# Editing an antibody Fv against an Oxalobacteraceae acyl carrier protein

The target is an acyl carrier protein from Oxalobacteraceae.

Target sequence: MQLANIKERIATCLEKNLDTDRQKLLSDTPFTDLDYDSLTMAEIIFMLEDEFNVKFDNVSSNDYPTNLTDLAKQIQQLLPSGAEVSTASTVPVGTMLQPGAQQC

Starting Fv, with each chain numbered sequentially: VH: QVQLVQSGAEVKKPGASVKVSCKASGYNSPLNIMHWVRQAPGQGLEWIGEFMKFFYGANYNEKFKSKATMTVDTSTNTAYMELSSLRSEDTAVYYCASLKFIRGGITSIYWGQGTLVTVSS VL: DIQMTQSPSSLSASVGDRVTITCSASSSVNRVYWYQQKPGKAPKLLIYDASNLQSGVPSRFSGSGSGTDYTFTISSLQPEDIATYYCQQFDLTSRTFGQGTKVEIK

A model of the two together, with the target as the first chain:
Amino acid sequence: MQLANIKERIATCLEKNLDTDRQKLLSDTPFTDLDYDSLTMAEIIFMLEDEFNVKFDNVSSNDYPTNLTDLAKQIQQLLPSGAEVSTASTVPVGTMLQPGAQQC
Amino acid sequence: QVQLVQSGAEVKKPGASVKVSCKASGYNSPLNIMHWVRQAPGQGLEWIGEFMKFFYGANYNEKFKSKATMTVDTSTNTAYMELSSLRSEDTAVYYCASLKFIRGGITSIYWGQGTLVTVSS
Amino acid sequence: DIQMTQSPSSLSASVGDRVTITCSASSSVNRVYWYQQKPGKAPKLLIYDASNLQSGVPSRFSGSGSGTDYTFTISSLQPEDIATYYCQQFDLTSRTFGQGTKVEIK
Repeated sequence: MQLANIKERIATCLEKNLDTDRQKLLSDTPFTDLDYDSLTMAEIIFMLEDEFNVKFDNVSSNDYPTNLTDLAKQIQQLLPSGAEVSTASTVPVGTMLQPGAQQC
Repeated sequence: QVQLVQSGAEVKKPGASVKVSCKASGYNSPLNIMHWVRQAPGQGLEWIGEFMKFFYGANYNEKFKSKATMTVDTSTNTAYMELSSLRSEDTAVYYCASLKFIRGGITSIYWGQGTLVTVSS
Repeated sequence: DIQMTQSPSSLSASVGDRVTITCSASSSVNRVYWYQQKPGKAPKLLIYDASNLQSGVPSRFSGSGSGTDYTFTISSLQPEDIATYYCQQFDLTSRTFGQGTKVEIK
């Protein structure tokens, strides 16, 4: 999946769930400058694991993200090489608009 | 289970520095948050700061920004806190504490045994 | 820069008594944690996120509150509950402890 698509999906997810300024995210404002604390970062990771169907717990690298682009690159490395997200993004999240703890 | 083992007690003169270590099993998790807390004799708990690997840095209590430096060596799963320009009021037990998140938002907190730092002339 | 005012600073109660400790924040906070500390020991987490009982903690311990006002309760005080209790708030940038409440058996 292309990096730009991953970035847009993360930005949408965080804007919806954390009331974060989308433009600041897309400008790669450091997460510390967005008033994200360590608990917020932990919650973000759980949301993105659900959104992208990935597990950060399997990451052994010391390259942890500080902004949106770094986070998107980390997710890109975790995705299967053939995993493409549909351009009609109304379907990939869930076919029945199912309720969940972290709906992006 | 997370276990935190801290370095031994230190006796220092005013103006010196000390580096306290905190070795953690399982600290390599991106969701672990390492806190440093001190307690002067007969006094309450005082938060010094936190470090989260996934966050790439330290967040300090303003009172300690010029006093404490927190780092992590991920290759050894060891957190460090260095205290500079020690004064007698820095005499305290220093704790590391690991805050671990699991799915569902439930947290677990594991404490080191504490490191007594005594500053005396 | 959020202050946590914990009350009372100490109390003495009989076994079986209901004990209540409060923490007031100088402005609204998102998360409050409660700890028990026995002399010479590291603190022990009892309550996280204001009201959630940590695994292995007896059900006589409880917490409640939101915004600026938080309450910790021991429904029936036991001899092993002699300790100092602390609240801690989590805001965006600060993790302030209250000054502590020493609980003794009378």

All structures and changes in binding described here are computational predictions, unconfirmed by measurement.

## Trial 1: heavy F101Y

Heavy F101Y leaves predicted affinity about the same. In CDR-H3, Phe101 rests against target Leu39 and Ala42. Tyrosine keeps these contacts, reaches target Phe46 and hydrogen-bonds to target Glu43, but the bond may only repay the cost of taking its hydroxyl out of water. The starting design remains the incumbent.

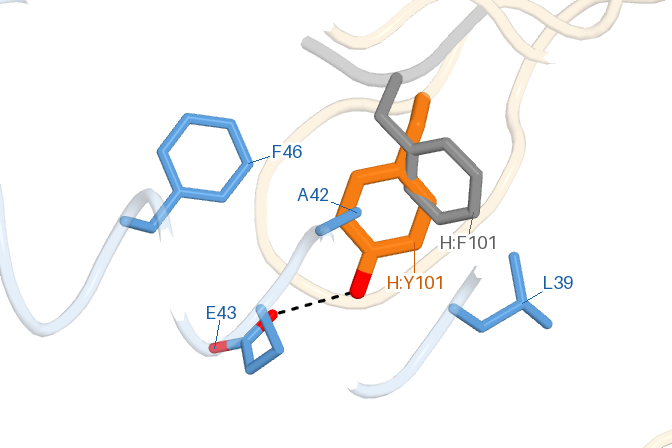
Heavy F101Y beside target Leu39, Ala42, Glu43 and Phe46, with the old side chain gray, the new one orange and target residues blue. Each close-up shows one of several predicted models, with close polar atoms joined by dashes; the description keeps to bonds found in a majority of the models.

## Trial 2: heavy Y56R

Heavy Y56R is predicted to boost binding. In CDR-H2, Tyr56 only grazes target Tyr64, and arginine is similarly loose against target Thr32, Ser61 and Tyr64. The pose shifts, however, and heavy framework Thr74 now contacts and hydrogen-bonds to target Ser61. The benefit may lie in this repositioning, and the variant becomes the incumbent.

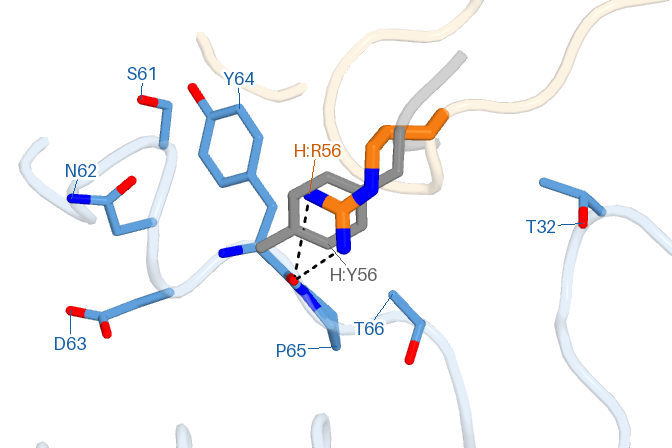
Heavy Y56R with target Thr32 and the stretch from Ser61 to Thr66.

## Trial 3: heavy L99V

The calculation is indifferent to heavy L99V. The shorter valine gives up a faint CDR-H3 contact with target Leu39, while heavy Phe101 gains one with target Glu43. Leu99 seems to contribute little directly, and the incumbent stands.

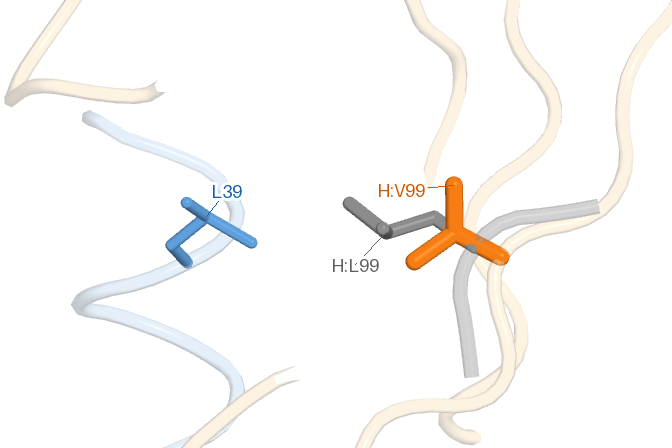
Heavy L99V near target Leu39.

## Trial 4: heavy R103N

With heavy R103N, the modelled interaction is essentially unchanged. Arg103 in CDR-H3 lies against target Phe46, hydrogen-bonds to its backbone and forms salt bridges with target Glu49 and Asp50. Asparagine merely brushes Phe46. Relief of repulsion from target Lys55, together with a shifted pose that redistributes contacts, may offset the losses. Arginine stays.

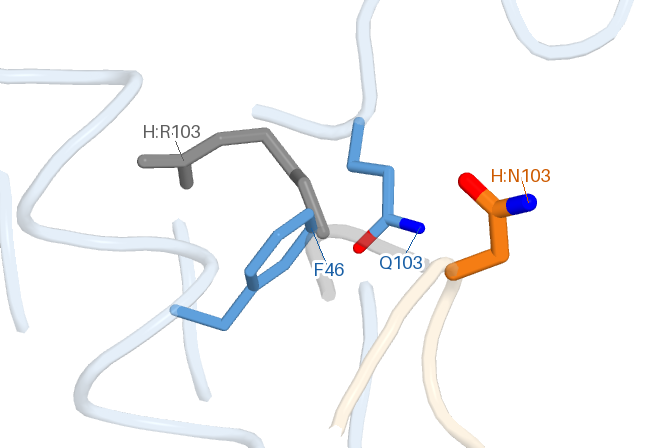
Heavy R103N with target Phe46 and Gln103, the old binder laid onto the new pose.

## Trial 5: heavy F55S

Heavy F55S is strongly disfavored by the calculation. The CDR-H2 phenylalanine sits among target Phe31, Met41, Ile45 and Pro65, a hydrophobic pocket that a small polar serine would leave unfilled. The variant cannot be placed reliably on the target, which suggests that this ring anchors the complex. The edit is dropped.

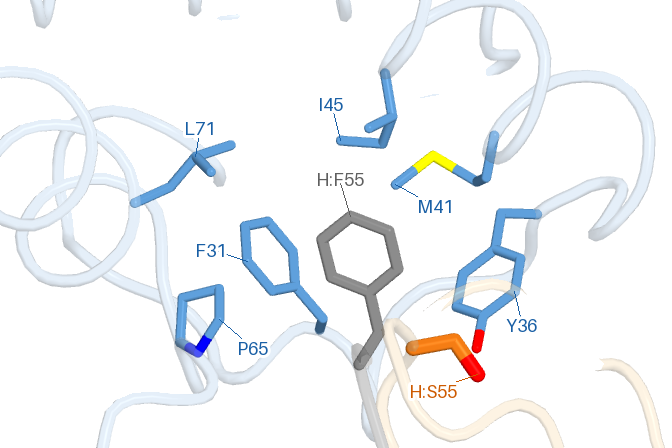
Heavy F55S, laid onto the earlier design's pose, with target Phe31, Tyr36, Met41, Ile45, Pro65 and Leu71.

## Trial 6: heavy G57H

Predicted affinity increases with heavy G57H. Glycine in CDR-H2 scarcely meets target Thr32, whereas histidine lays a ring against target Tyr36. This added surface plausibly outweighs losses elsewhere, including heavy Phe54's contacts with target Ile45 and Leu71. His57 joins the incumbent.

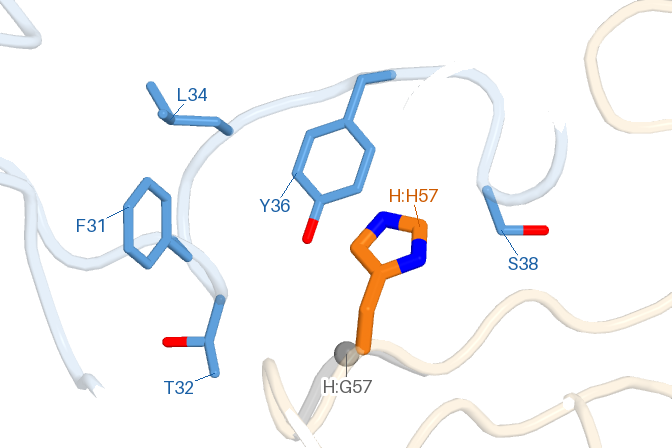
Heavy G57H with target Phe31, Thr32, Leu34, Tyr36 and Ser38.

## Trial 7: heavy L31N

Heavy L31N gives a better predicted binder. Leucine in CDR-H1 contacts only target Ile45 at this stage. Asparagine retains that contact, adds target Ala42 and hydrogen-bonds to its backbone, so a compact amide appears to suit this stretch of helix. Heavy Met52 and Phe54 also close onto target Ile45. The edit is carried forward.

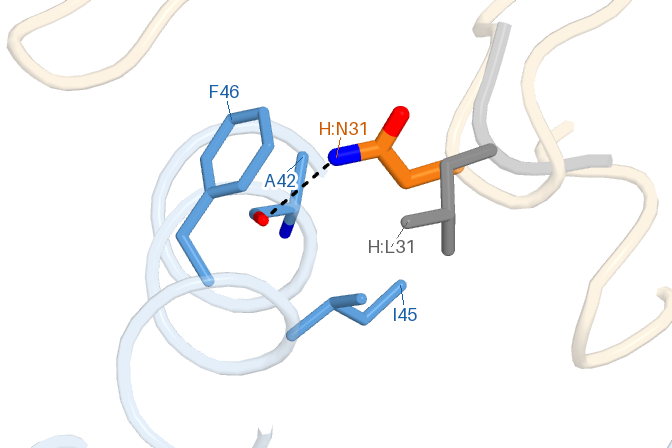
Heavy L31N with target Ala42, Ile45 and Phe46.

## Trial 8: heavy P30I + heavy F55Y + light L92Q

The combination heavy P30I + heavy F55Y + light L92Q is predicted to diminish binding sharply. Ile30 in CDR-H1 keeps target Phe56 but loses Asp57 and Tyr64. Tyr55 retains only Met41 of the target pocket, and light Gln92 skims target Asp37 as leucine did. Heavy Asn31 also loses its hydrogen bond. A hydroxyl may fit the pocket poorly, but no edit can be blamed alone, and none is kept.

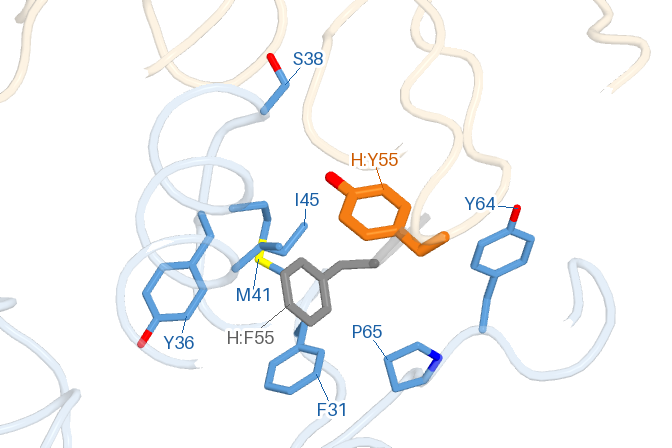
Heavy F55Y with target Phe31, Tyr36, Ser38, Met41, Ile45, Tyr64 and Pro65.

## Trial 9: heavy F55Y + G104A + I106T

Heavy F55Y + G104A + I106T makes the modelled interaction much weaker. Tyr55 hydrogen-bonds to the backbone of target Met41 but loses target Pro65 and Leu71. In CDR-H3, Ala104 forfeits glycine's backbone hydrogen bond to target Glu43, and Thr106 loses isoleucine's contact with target Leu39. The heavy Asn31 hydrogen bond disappears too. Tyr55 is again suspect, though not isolated, and the incumbent stands.

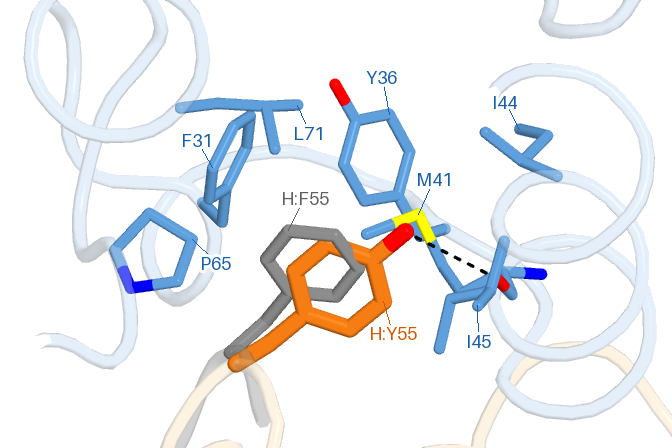
Heavy F55Y with target Phe31, Tyr36, Met41, Ile44, Ile45, Pro65 and Leu71.

## Trial 10: heavy K53P

Predicted affinity decreases with heavy K53P. Proline meets target Tyr64 more firmly than lysine does, yet heavy Phe55 loses target Pro65 and heavy Asn31 loses its hydrogen bond. Proline's constrained backbone may reshape CDR-H2 at its neighbors' expense. Lysine is retained.

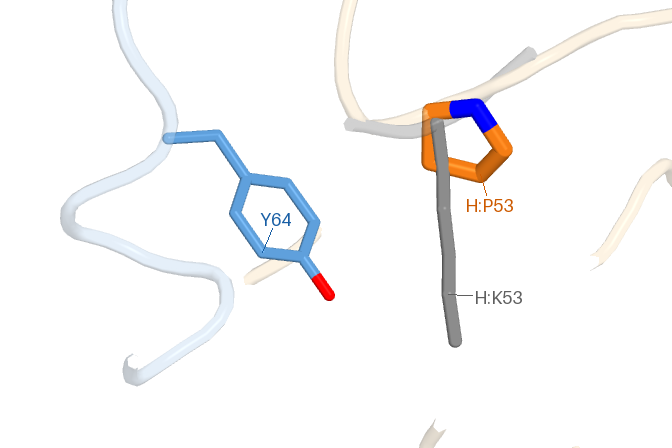
Heavy K53P beside target Tyr64.

## Trial 11: heavy R103K

Heavy R103K is neither favored nor disfavored by the calculation. Lysine keeps the salt bridge to target Asp50 but loses target Glu49 and Phe46, while avoiding target Lys55. As with asparagine, arginine's extra interactions seem to bring little net benefit. The incumbent is unchanged.

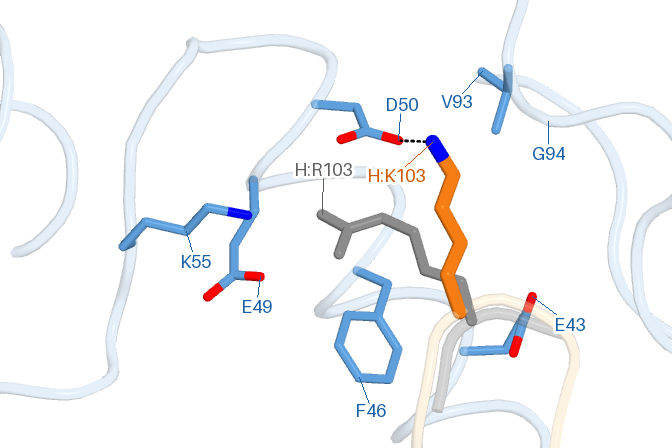
Heavy R103K with target Glu43, Phe46, Glu49, Asp50 and Lys55.

## Trial 12: heavy F101L

The modelled interaction gets stronger with heavy F101L. Phenylalanine spans target Leu39, Ala42 and Phe46, whereas leucine touches only Phe46. Heavy Arg103 loses both its salt bridge to target Glu49 and its proximity to target Lys55. These contacts do not explain the gain, although a smaller side chain might fit more easily than either aromatic ring. Leu101 enters the incumbent.

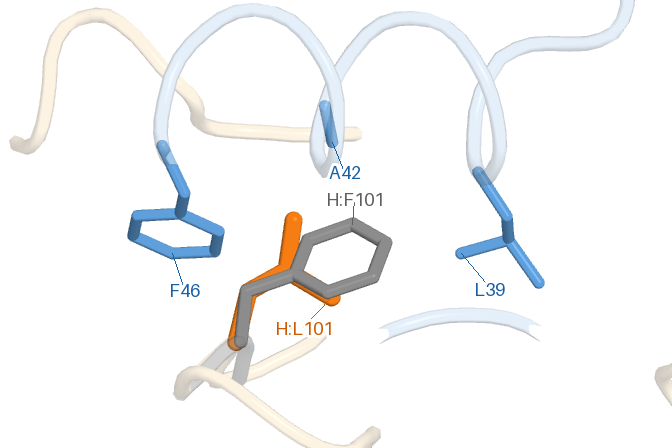
Heavy F101L with target Leu39, Ala42 and Phe46.

## Trial 13: heavy P30W + F54I + H57W

Heavy P30W + F54I + H57W yields a far poorer predicted binder. Trp30 trades target Asp57 and Tyr64 for Val59, and Ile54 holds target Ile45 and Phe56 but loses Tyr64 and Pro65. Trp57 meets target Ser38, abandoning histidine's contacts with target Thr32 and Tyr36 and its hydrogen bond to the Leu34 backbone. Heavy Asn31 also parts from target Ala42. Responsibility cannot be apportioned, and the set is discarded.

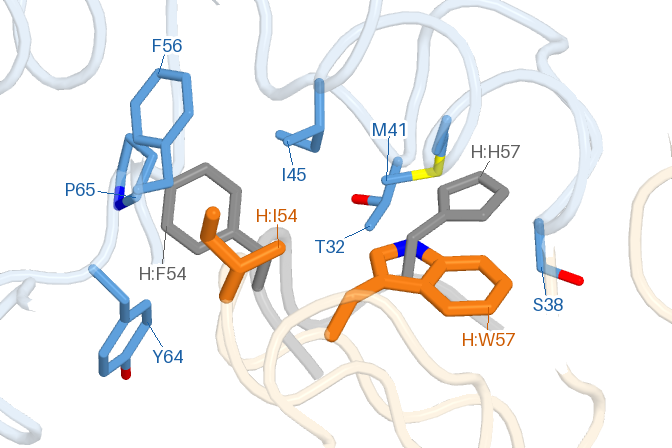
Heavy F54I + H57W with target Thr32, Ser38, Met41, Ile45, Phe56, Tyr64 and Pro65.

## Trial 14: light T93V

Light T93V makes little difference to predicted binding. The CDR-L3 threonine has no persistent target contact, and the similarly sized valine only grazes target Asp37, a charged residue with little to offer a nonpolar group. Threonine stays.

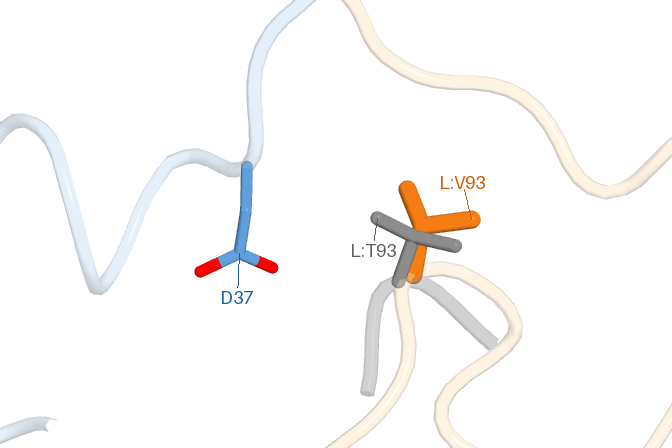
Light T93V near target Asp37.

## Trial 15: heavy F55I

Heavy F55I is disfavored by the calculation. Isoleucine keeps target Phe31 and Met41 and adds Tyr36, but misses Ile45, Pro65 and Leu71. The hydrogen bonds from heavy Arg56 and His57 to the target also lapse. The penalty is milder than serine's, suggesting that hydrophobicity helps but the pocket also needs the ring's reach. Phe55 remains.

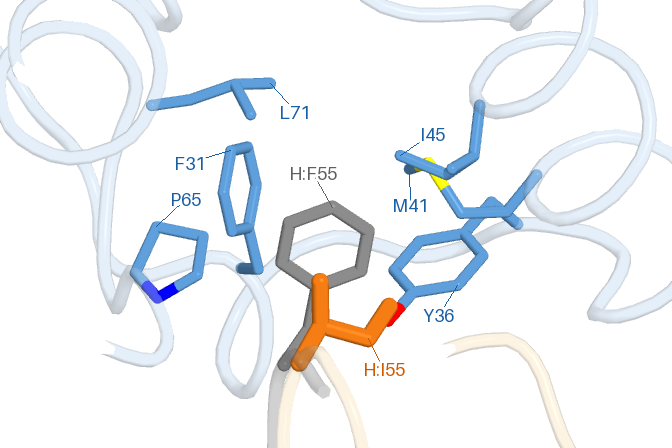
Heavy F55I with target Phe31, Tyr36, Met41, Ile45, Pro65 and Leu71.

## Trial 16: heavy I102V

Predicted affinity holds steady with heavy I102V. Both CDR-H3 side chains skirt target Phe46, and valine also brushes target Leu97. Removing a methyl group at so peripheral a position apparently matters little. The incumbent stands.

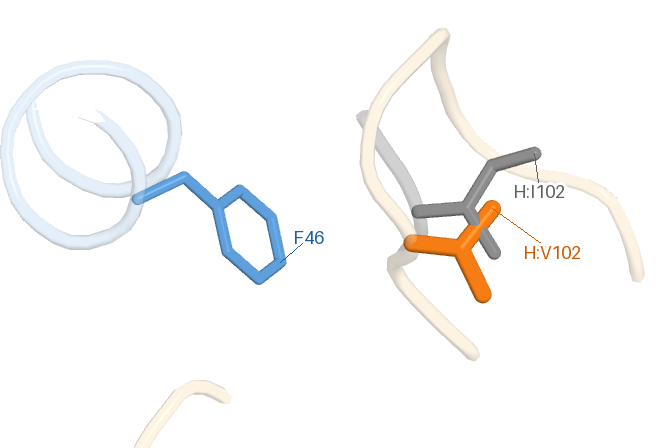
Heavy I102V near target Phe46.

## Trial 17: heavy P30Y + M52L + G104S

Heavy P30Y + M52L + G104S is favored by the calculation. Tyr30 keeps proline's contacts with target Asp57 and Tyr64, extends to target Ile45, Glu49 and Phe56, and hydrogen-bonds to Glu49. Leu52 in CDR-H2 retains target Met41 but loses Ala42, while Ser104, like glycine, only skims the target's tail. Tyrosine suits the mixed nonpolar and acidic surface, though its contribution is not isolated. All three edits are carried forward.

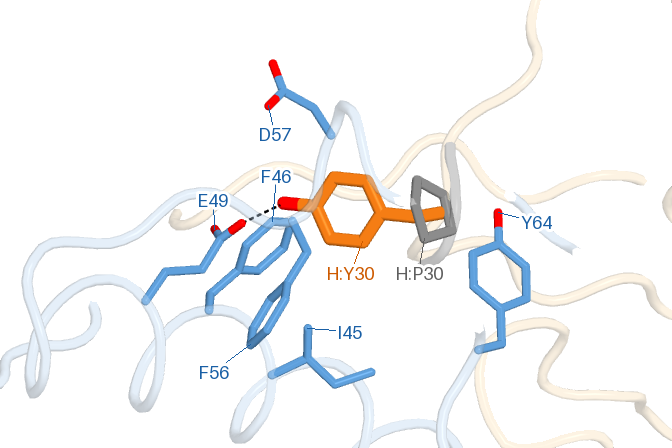
Heavy P30Y with target Ile45, Phe46, Glu49, Phe56, Asp57 and Tyr64.

## The final design

The trial 17 design is the best overall, carrying heavy P30Y + L31N + M52L + Y56R + G57H + F101L + G104S. It is a far better predicted binder than the starting Fv, and its interface is modelled with confidence.

Final sequence: VH: QVQLVQSGAEVKKPGASVKVSCKASGYNSYNNIMHWVRQAPGQGLEWIGEFLKFFRHANYNEKFKSKATMTVDTSTNTAYMELSSLRSEDTAVYYCASLKLIRSGITSIYWGQGTLVTVSS VL: DIQMTQSPSSLSASVGDRVTITCSASSSVNRVYWYQQKPGKAPKLLIYDASNLQSGVPSRFSGSGSGTDYTFTISSLQPEDIATYYCQQFDLTSRTFGQGTKVEIK

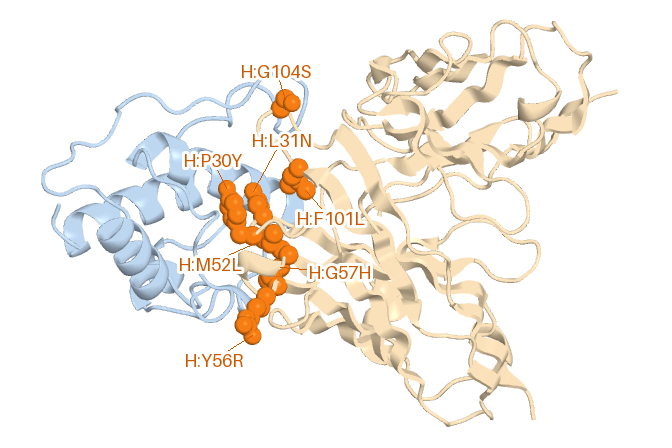
The whole final complex, with the target pale blue, the binder pale orange and side chains that differ from the start as orange spheres.

## What the target wants from a binder

Above all, the predictions favor phenylalanine at heavy 55, filling the pocket of target Phe31, Met41, Ile45, Pro65 and Leu71. Beside it, heavy Phe54 covers target Ile45, Phe56, Tyr64 and Pro65, though it is never tested alone.

Around this hydrophobic core, they favor side chains that combine close fit with hydrogen bonding: heavy Asn31 at the backbone of target Ala42, heavy His57 at target Leu34 and Tyr36 and, as part of a combined edit, heavy Tyr30 at target Glu49. Arginine is preferred to tyrosine at heavy 56, perhaps through the pose, and leucine to an aromatic ring at heavy 101. Heavy 99, 102 and 103 and light 93 tolerate the edits tried, even when salt bridges are lost.

The calculation argues against serine or isoleucine at heavy 55 and proline at heavy 53. Tyrosine at heavy 55 and tryptophan at heavy 30 or 57 warrant caution, although they appear only within strongly disfavored combinations.